# Mutations in a minibinder against a Thalassobaculum DUF6505 family protein

Target sequence: MKLPRVVRFDDSDSRVFEIAAEDGEWAVPGGFEFSQDSAETLVGKRRQAFANGFLGLASFGRSTFVAVASADDTVRRRLVEILADHFVDRYGAPDREAALPVAEDEVAFAADLCAEYEPGTTLAVTREIGPGGLREAFRRIAAAEPGAAQSIWSMFDEDGAFR

Starting binder sequence: SELSAEELAKIELKELLSGLIKLGEYLDEYFETKDEEIKDKIKKLFYIVKIQLFNSDIIEEVDDPEEKKKLEEKFEKLREVFLSLFAGFRAAQ

Co-folded model of the target and the binder:
Amino acid sequence: MKLPRVVRFDDSDSRVFEIAAEDGEWAVPGGFEFSQDSAETLVGKRRQAFANGFLGLASFGRSTFVAVASADDTVRRRLVEILADHFVDRYGAPDREAALPVAEDEVAFAADLCAEYEPGTTLAVTREIGPGGLREAFRRIAAAEPGAAQSIWSMFDEDGAFR
Amino acid sequence: SELSAEELAKIELKELLSGLIKLGEYLDEYFETKDEEIKDKIKKLFYIVKIQLFNSDIIEEVDDPEEKKKLEEKFEKLREVFLSLFAGFRAAQ
């Protein structure tokens, strides 16, 4: 199976998010954190975590980027246990028995997200509050190739150029 | 005497576009040379551009809903360009 894994090359997430995830930790989308939020409560770094953040399962910090990585059943089971304990500790689950099915669903959702992509694929998330409630979109990011500067110029000159 | 939120957002878009073009130029040079000095310039510029692009809240202060929507779409396009450059840099290492 495949699961998301935090990828970083610098410290910029520490400036974007209140708590940044560490490079290489396993992650889930983590949209559940924002279930009681509205446009009025989603401000500052919390808004950024909502808008563009994956949840790291070691730090419970946020990451802008994840990469699809191969994971075995030992990793999957460990992540379910970690997330179930998190639900008990922070989200009012009455005990681990109640939390485990929800944690399994979250890890399964993360696995389903990764299933169509090759290992190493970079993923991003965008969230917004729409008329029908929370909207969440995930996408593969195509790696830029040689000629990147010219490609950028081509994309923006036709729109009245930003100079 | 003060610039409106709409005017400030347009200035920010122009600055971000310039930064992304420079990133593309450095990345093209890095593909060719694998120079550690270029790599360091890329890392520094990614940091600056990412902070400006992801920490911007000026759009939230734009009053006109139609202009706000147009600006949001342009910022999202710049975020897509940024993510593509990041993925390209990661693949080149």

The 93-residue binder met the DUF6505 protein through helices 1, 2 and 4. Helix 1 lay along target residues E145 to F156, helix 2 faced the polar target patch around S12, D13 and R15, and helix 4 covered hydrophobic target residues including F9, F65, I141 and I152.

All structures and binding effects described here were computed, not measured. Each trial was made on, and compared with, the best design so far, called the baseline.

## Trial 1: E25Y

E25Y replaced a helix 1 glutamate that rested against target A149. The variant was expected to bind about as well as the baseline and was not kept. The tyrosine retained that contact and hydrogen-bonded to target W153, but binder L78 lost target F156, possibly offsetting the gain.

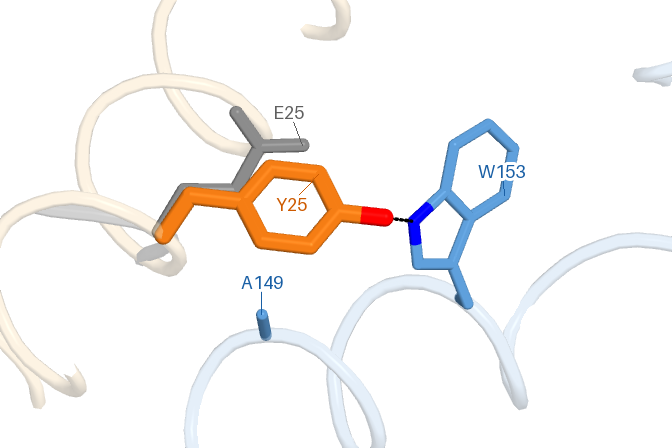
E25Y beside target A149 and W153, with the old side chain gray, the new one orange and target residues blue. Throughout, dashed lines are the polar contacts of just the one model drawn; the text goes by what most predictions agree on, which may be fewer bonds.

## Trial 2: L27E and F86H

Binder L27 in helix 1 grazed target A144, while F86 in helix 4 sat against target V7, F9 and F65. The predicted effect of L27E with F86H was weaker binding. The variant could not be placed reliably. A polar histidine may have suited that hydrophobic patch poorly, although neither mutation was tested alone.

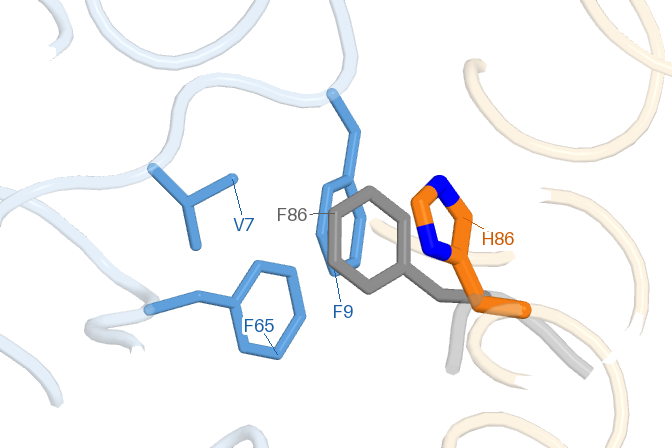
F86H beside target V7, F9 and F65.

## Trial 3: D28R and K43Y

Binder D28 in helix 1 hydrogen-bonded to the target backbone at G147, A148 and A149, and K43 in helix 2 brushed target F9 and D10. With D28R and K43Y installed, the binder was predicted to be inferior. Its position was uncertain. Arginine cannot accept hydrogen bonds from backbone amides as aspartate does, which may have contributed.

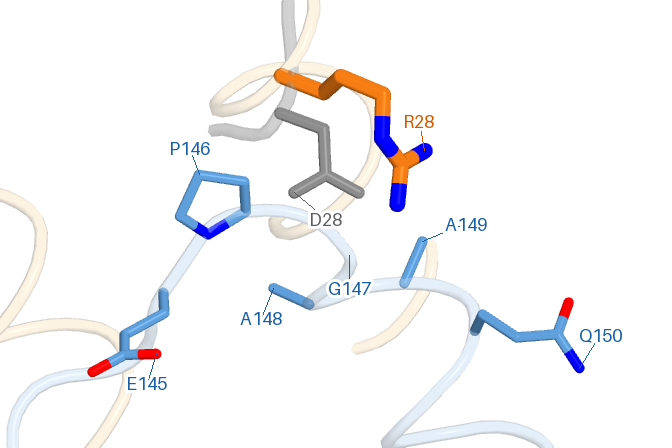
D28R, laid onto the baseline pose, beside target E145 to Q150.

## Trial 4: I51Y

The binder was altered by I51Y in helix 2, where isoleucine had contacted target S12 and R15. Its modelled grip was thereby loosened. No dependable pose emerged, but the larger ring may have crowded this part of the site.

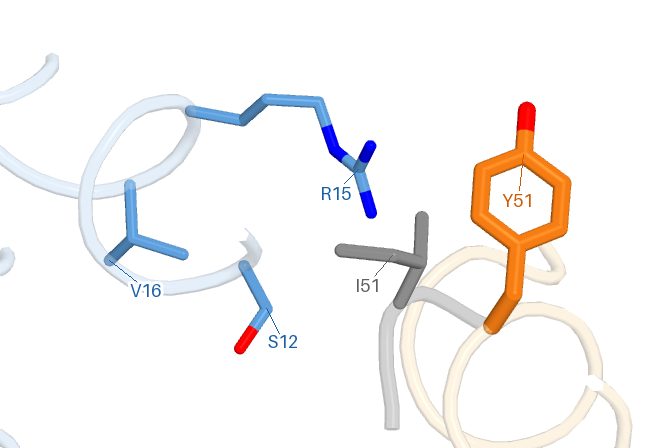
I51Y beside target S12, R15 and V16.

## Trial 5: K50L, I51Q, L83I and L85K

In helix 2, binder K50 hydrogen-bonded to target S12 and T64 and formed a salt bridge with D13, while binder I51 touched target S12 and R15. In helix 4, L83 met target F65 and I141, and L85 met target I152. The variant's affinity was estimated to be lower than the baseline's. Its contacts were unresolved; losing the lysine's bonds and placing a charge against target I152 were both plausible causes.

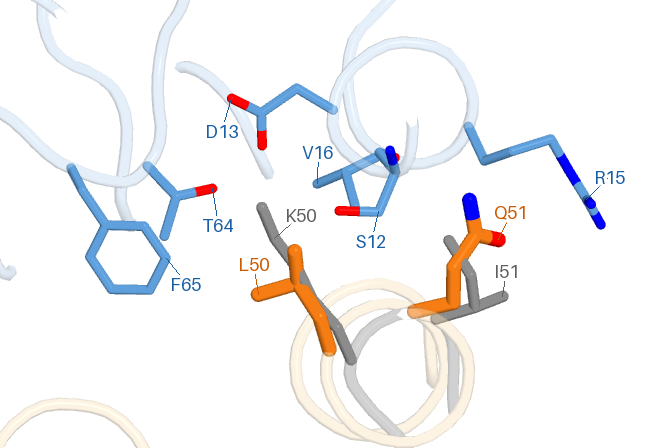
K50L and I51Q, laid onto the baseline pose, beside target S12, D13, R15 and T64.

## Trial 6: L20M, F31A, I51N and A87F

In helix 1, L20 skimmed target I152 and F31 lay against target E145 and P146. Binder I51 contacted target S12 and R15, and A87 in helix 4 touched target A143. Together, the mutations compromised predicted affinity. Without a trustworthy pose, the loss could not be traced to any one of them.

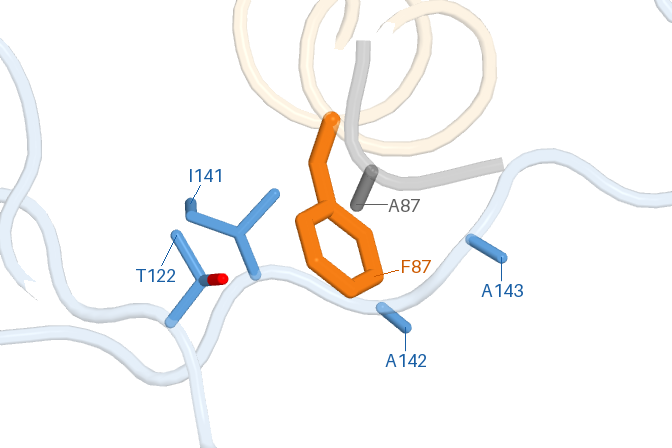
A87F beside target T122, I141, A142 and A143.

## Trial 7: L83V

L83V shortened the helix 4 side chain facing target F65 and I141. The variant was expected to bind about as tightly as the baseline and was not kept. Valine reached the same residues, suggesting that leucine's full length was unnecessary.

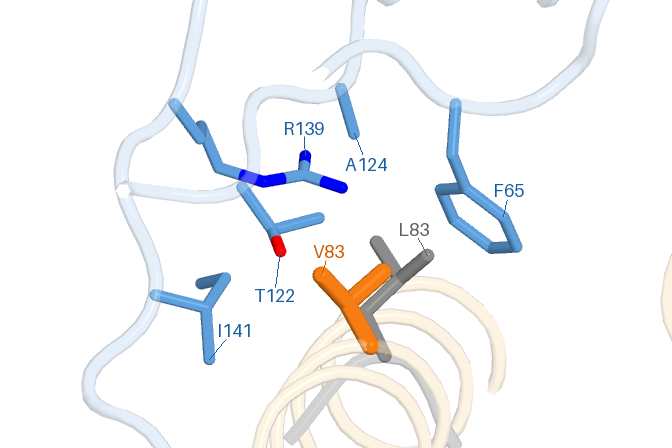
L83V beside target F65 and I141.

## Trial 8: I51V and F86M

Binder I51 adjoined target S12 and R15, and binder F86 covered target V7, F9 and F65. The computed effect of I51V with F86M was neither stronger nor weaker binding, so the starting design remained the baseline. Valine made no steady target contact, and methionine kept target F9 and F65. Binder F46 and F54 also lost contacts, so the structure did not explain the level result.

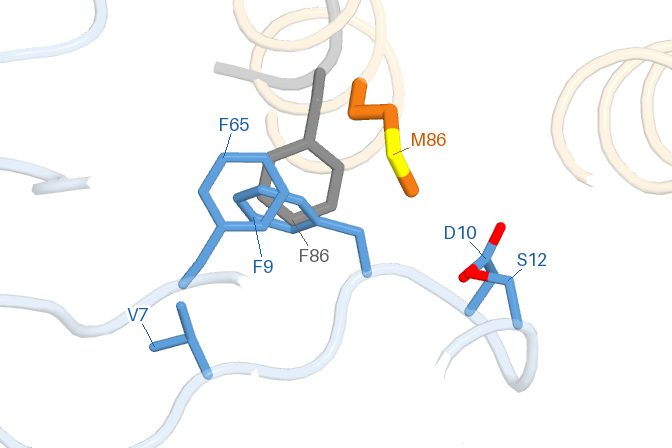
F86M beside target V7, F9 and F65.

## Trial 9: D28V, I51L, A87E and R90E

Binder D28 held the target backbone at G147 to A149, and binder I51 met target S12 and R15. In helix 4, A87 and R90 touched target A143 and V7, respectively. With these mutations installed, the design was computed to be a poorer binder. No clear pose was found. Valine could not replace the aspartate's hydrogen bonds, and the glutamates may have been ill suited to nonpolar neighbors.

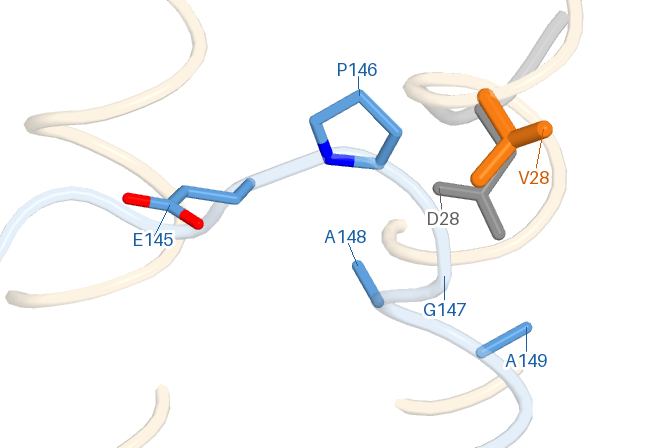
D28V, laid onto the baseline pose, beside target E145 to A149.

## Trial 10: R90H

The binder was altered by R90H near the end of helix 4, where arginine had touched target V7. Its predicted grip was greatly tightened, and the variant became the baseline. Histidine contacted both target V7 and F9, perhaps because a compact, mostly neutral ring suited this hydrophobic surface. Elsewhere, binder K50 and F54 gained target F65, while other contacts, including binder I51 with target R15, were lost.

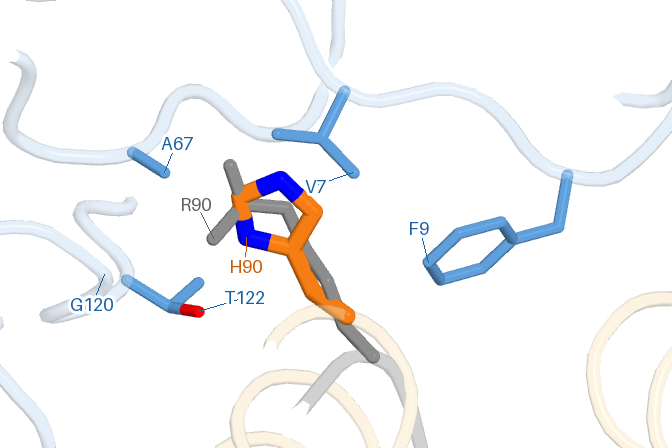
R90H beside target V7 and F9.

## Trial 11: G24R, E76K, L78G and A87M

Binder G24 in helix 1 lay just within reach of target A148, A149 and I152. In helix 4, E76 formed a salt bridge with target R139, L78 touched target F162, and A87 touched target A143. The variant's affinity was estimated to be far below the baseline's. It could not be positioned with confidence. Crowding at binder position 24, repulsion from target R139 and a helix weakened by glycine were all possible causes.

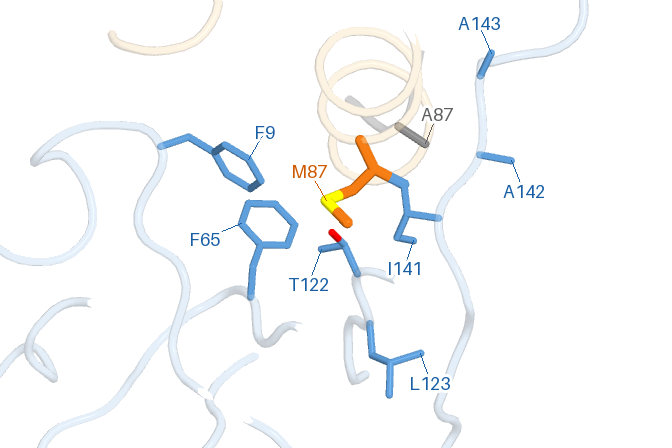
A87M beside target T122, I141 and A143.

## Trial 12: F54Y and K74R

Binder F54 in helix 2 now rested on target F65, and K74 in helix 4 on target F162. F54Y and K74R together boosted predicted affinity and were carried forward. The tyrosine contacted target V16, Q48, N52 and T64, with a backbone hydrogen bond to Q48, while the arginine only grazed target D159. A hydroxylated ring may have suited those largely polar neighbors, but its contribution was not isolated.

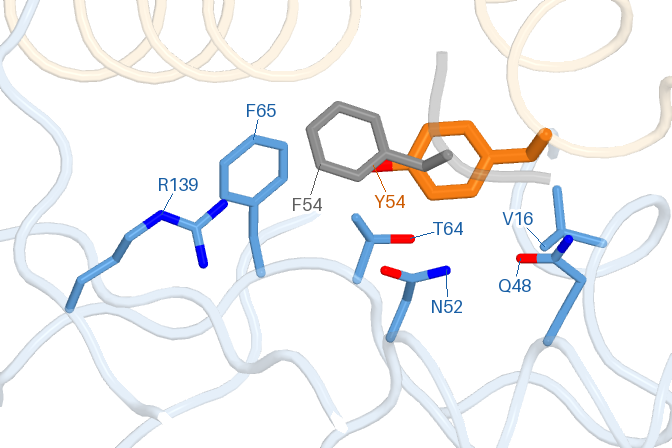
F54Y beside target V16, Q48, N52, T64 and F65.

## Trial 13: F86M

F86M alone replaced the binder ring lying against target V7, F9 and F65. The variant was expected to bind less tightly than the baseline. Methionine again kept target F9 and F65 but lost V7, and binder Y47 lost target D10. Reduced hydrophobic coverage may have carried a cost that was not apparent in the different background of trial 8.

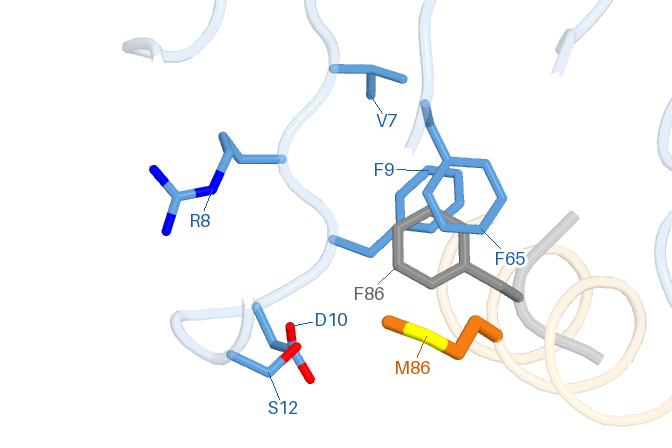
F86M beside target V7, F9 and F65.

## Trial 14: K50I

K50I removed the helix 2 lysine that bonded to target S12, D13 and T64. The predicted effect was much weaker binding. No reliable complex was obtained. Isoleucine's side chain offers neither charge nor hydrogen bonds, which suggested that this polar network was a principal anchor, consistent with trial 5.

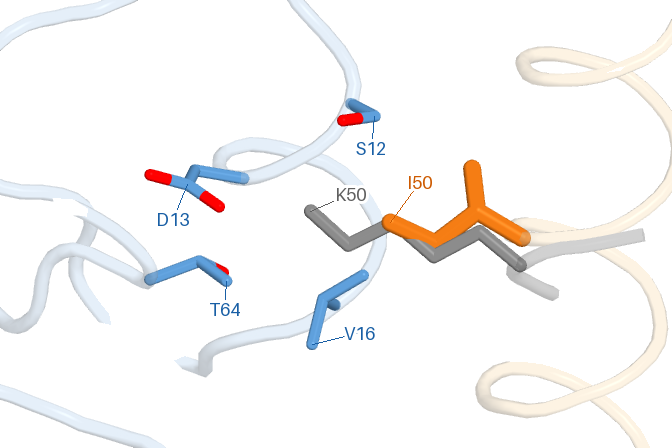
K50I beside target S12, D13, V16 and T64.

## Trial 15: L83A

Binder L83 still lay against target F65 and I141. With L83A installed, the binder was predicted to be superior and became the baseline. Alanine kept both contacts, and binder K14 gained one with target D159. A small, helix-favoring residue may have let helix 4 settle more comfortably than either leucine or valine did.

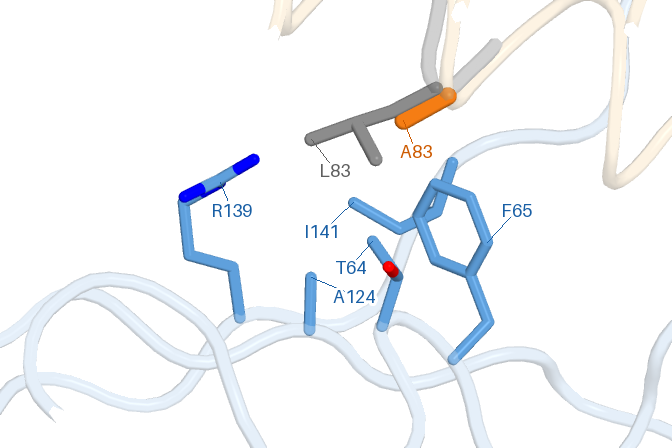
L83A beside target F65 and I141.

## Trial 16: E72K, V81I, F86M and A87V

In helix 4, E72 had no lasting target contact and V81 touched target I152 and F156. Binder F86 covered target V7, F9 and F65, and binder A87 met target T122, I141 and A143. The variant's affinity was estimated to be higher than the baseline's, and all four mutations were kept.

Binder K72 still had no steady partner, I81 contacted target I152 and M155, and M86 kept only target F9. Binder V87 added target F9 to alanine's contacts. Slightly larger hydrophobic residues may have compensated for F86M, which had been unfavorable alone, but no single mutation could be credited.

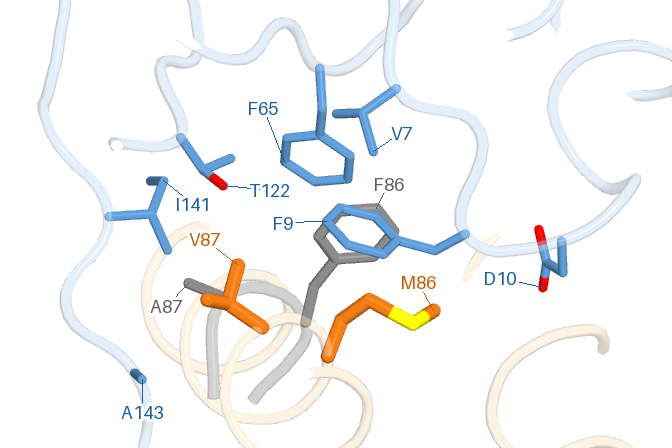
A87V and F86M beside target F9, F65, T122, I141 and A143.

## Trial 17: L17E, E25P, K50R and E60R

In helix 1, L17 touched target F156 and E25 touched target A149. Binder K50 bonded to target S12, D13 and T64, and E60 in helix 3 lay against target R47. The mutations compromised predicted affinity and were not kept.

The new residues at 17, 25 and 50 preserved those contacts, but binder I21 and I81 lost target I152. Binder R60 hydrogen-bonded to the backbone of target A39 while approaching the like charge of target R47. That repulsion, a proline within helix 1 or a carboxylate against target F156 could have been responsible.

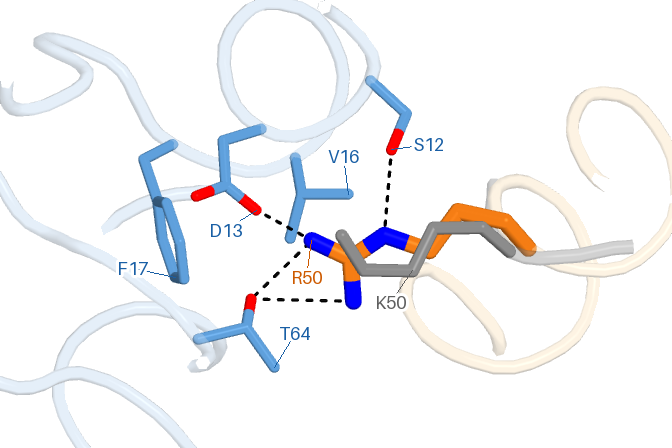
K50R beside target S12, D13 and T64.

## Final design: F54Y, E72K, K74R, V81I, L83A, F86M, A87V and R90H

The trial 16 variant was the best overall. Its interface was modelled with confidence, and it was predicted to bind far better than the starting design.

Final sequence: SELSAEELAKIELKELLSGLIKLGEYLDEYFETKDEEIKDKIKKLFYIVKIQLYNSDIIEEVDDPEEKKKLKERFEKLREIFASLMVGFHAAQ

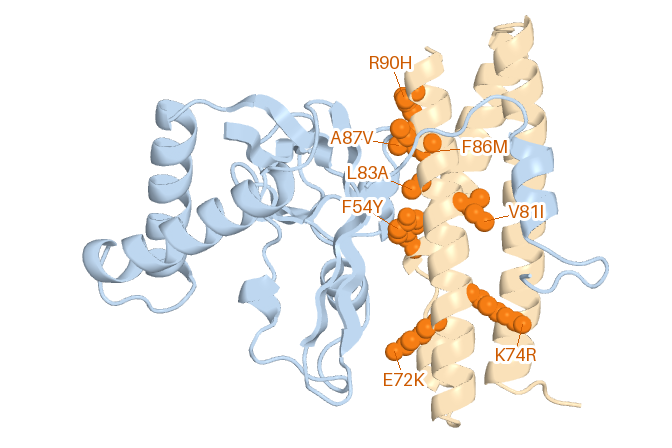
The final complex, with the target pale blue, the binder pale orange and side chains that differ from the start as orange spheres.

## What the predictions favored

The predictions favored polar anchors alongside closely fitted hydrophobic surfaces. The clearest anchor was binder K50, a positively charged hydrogen-bond donor to target S12, D13 and T64. Acidic binder residues also appeared useful at 28, against the target backbone at G147 to A149, and at 76, against target R139, although both were changed only in combinations.

Along helix 4, single mutations supported histidine at 90 beside target F9, alanine at 83 against target F65 and I141, and phenylalanine over methionine at 86, though methionine was tolerated in combinations. Binder Y54, I81 and V87 were favored only as members of groups. Hydrophobic binder L17, I21, I81 and L85 covered the target from I152 to F156.

The predictions argued against a nonpolar residue at binder position 50 and a bulky ring at 51. Less certainly, they disfavored new charges against hydrophobic patches, positive residues facing target R47 or R139, and glycine or proline introduced into the interface helices.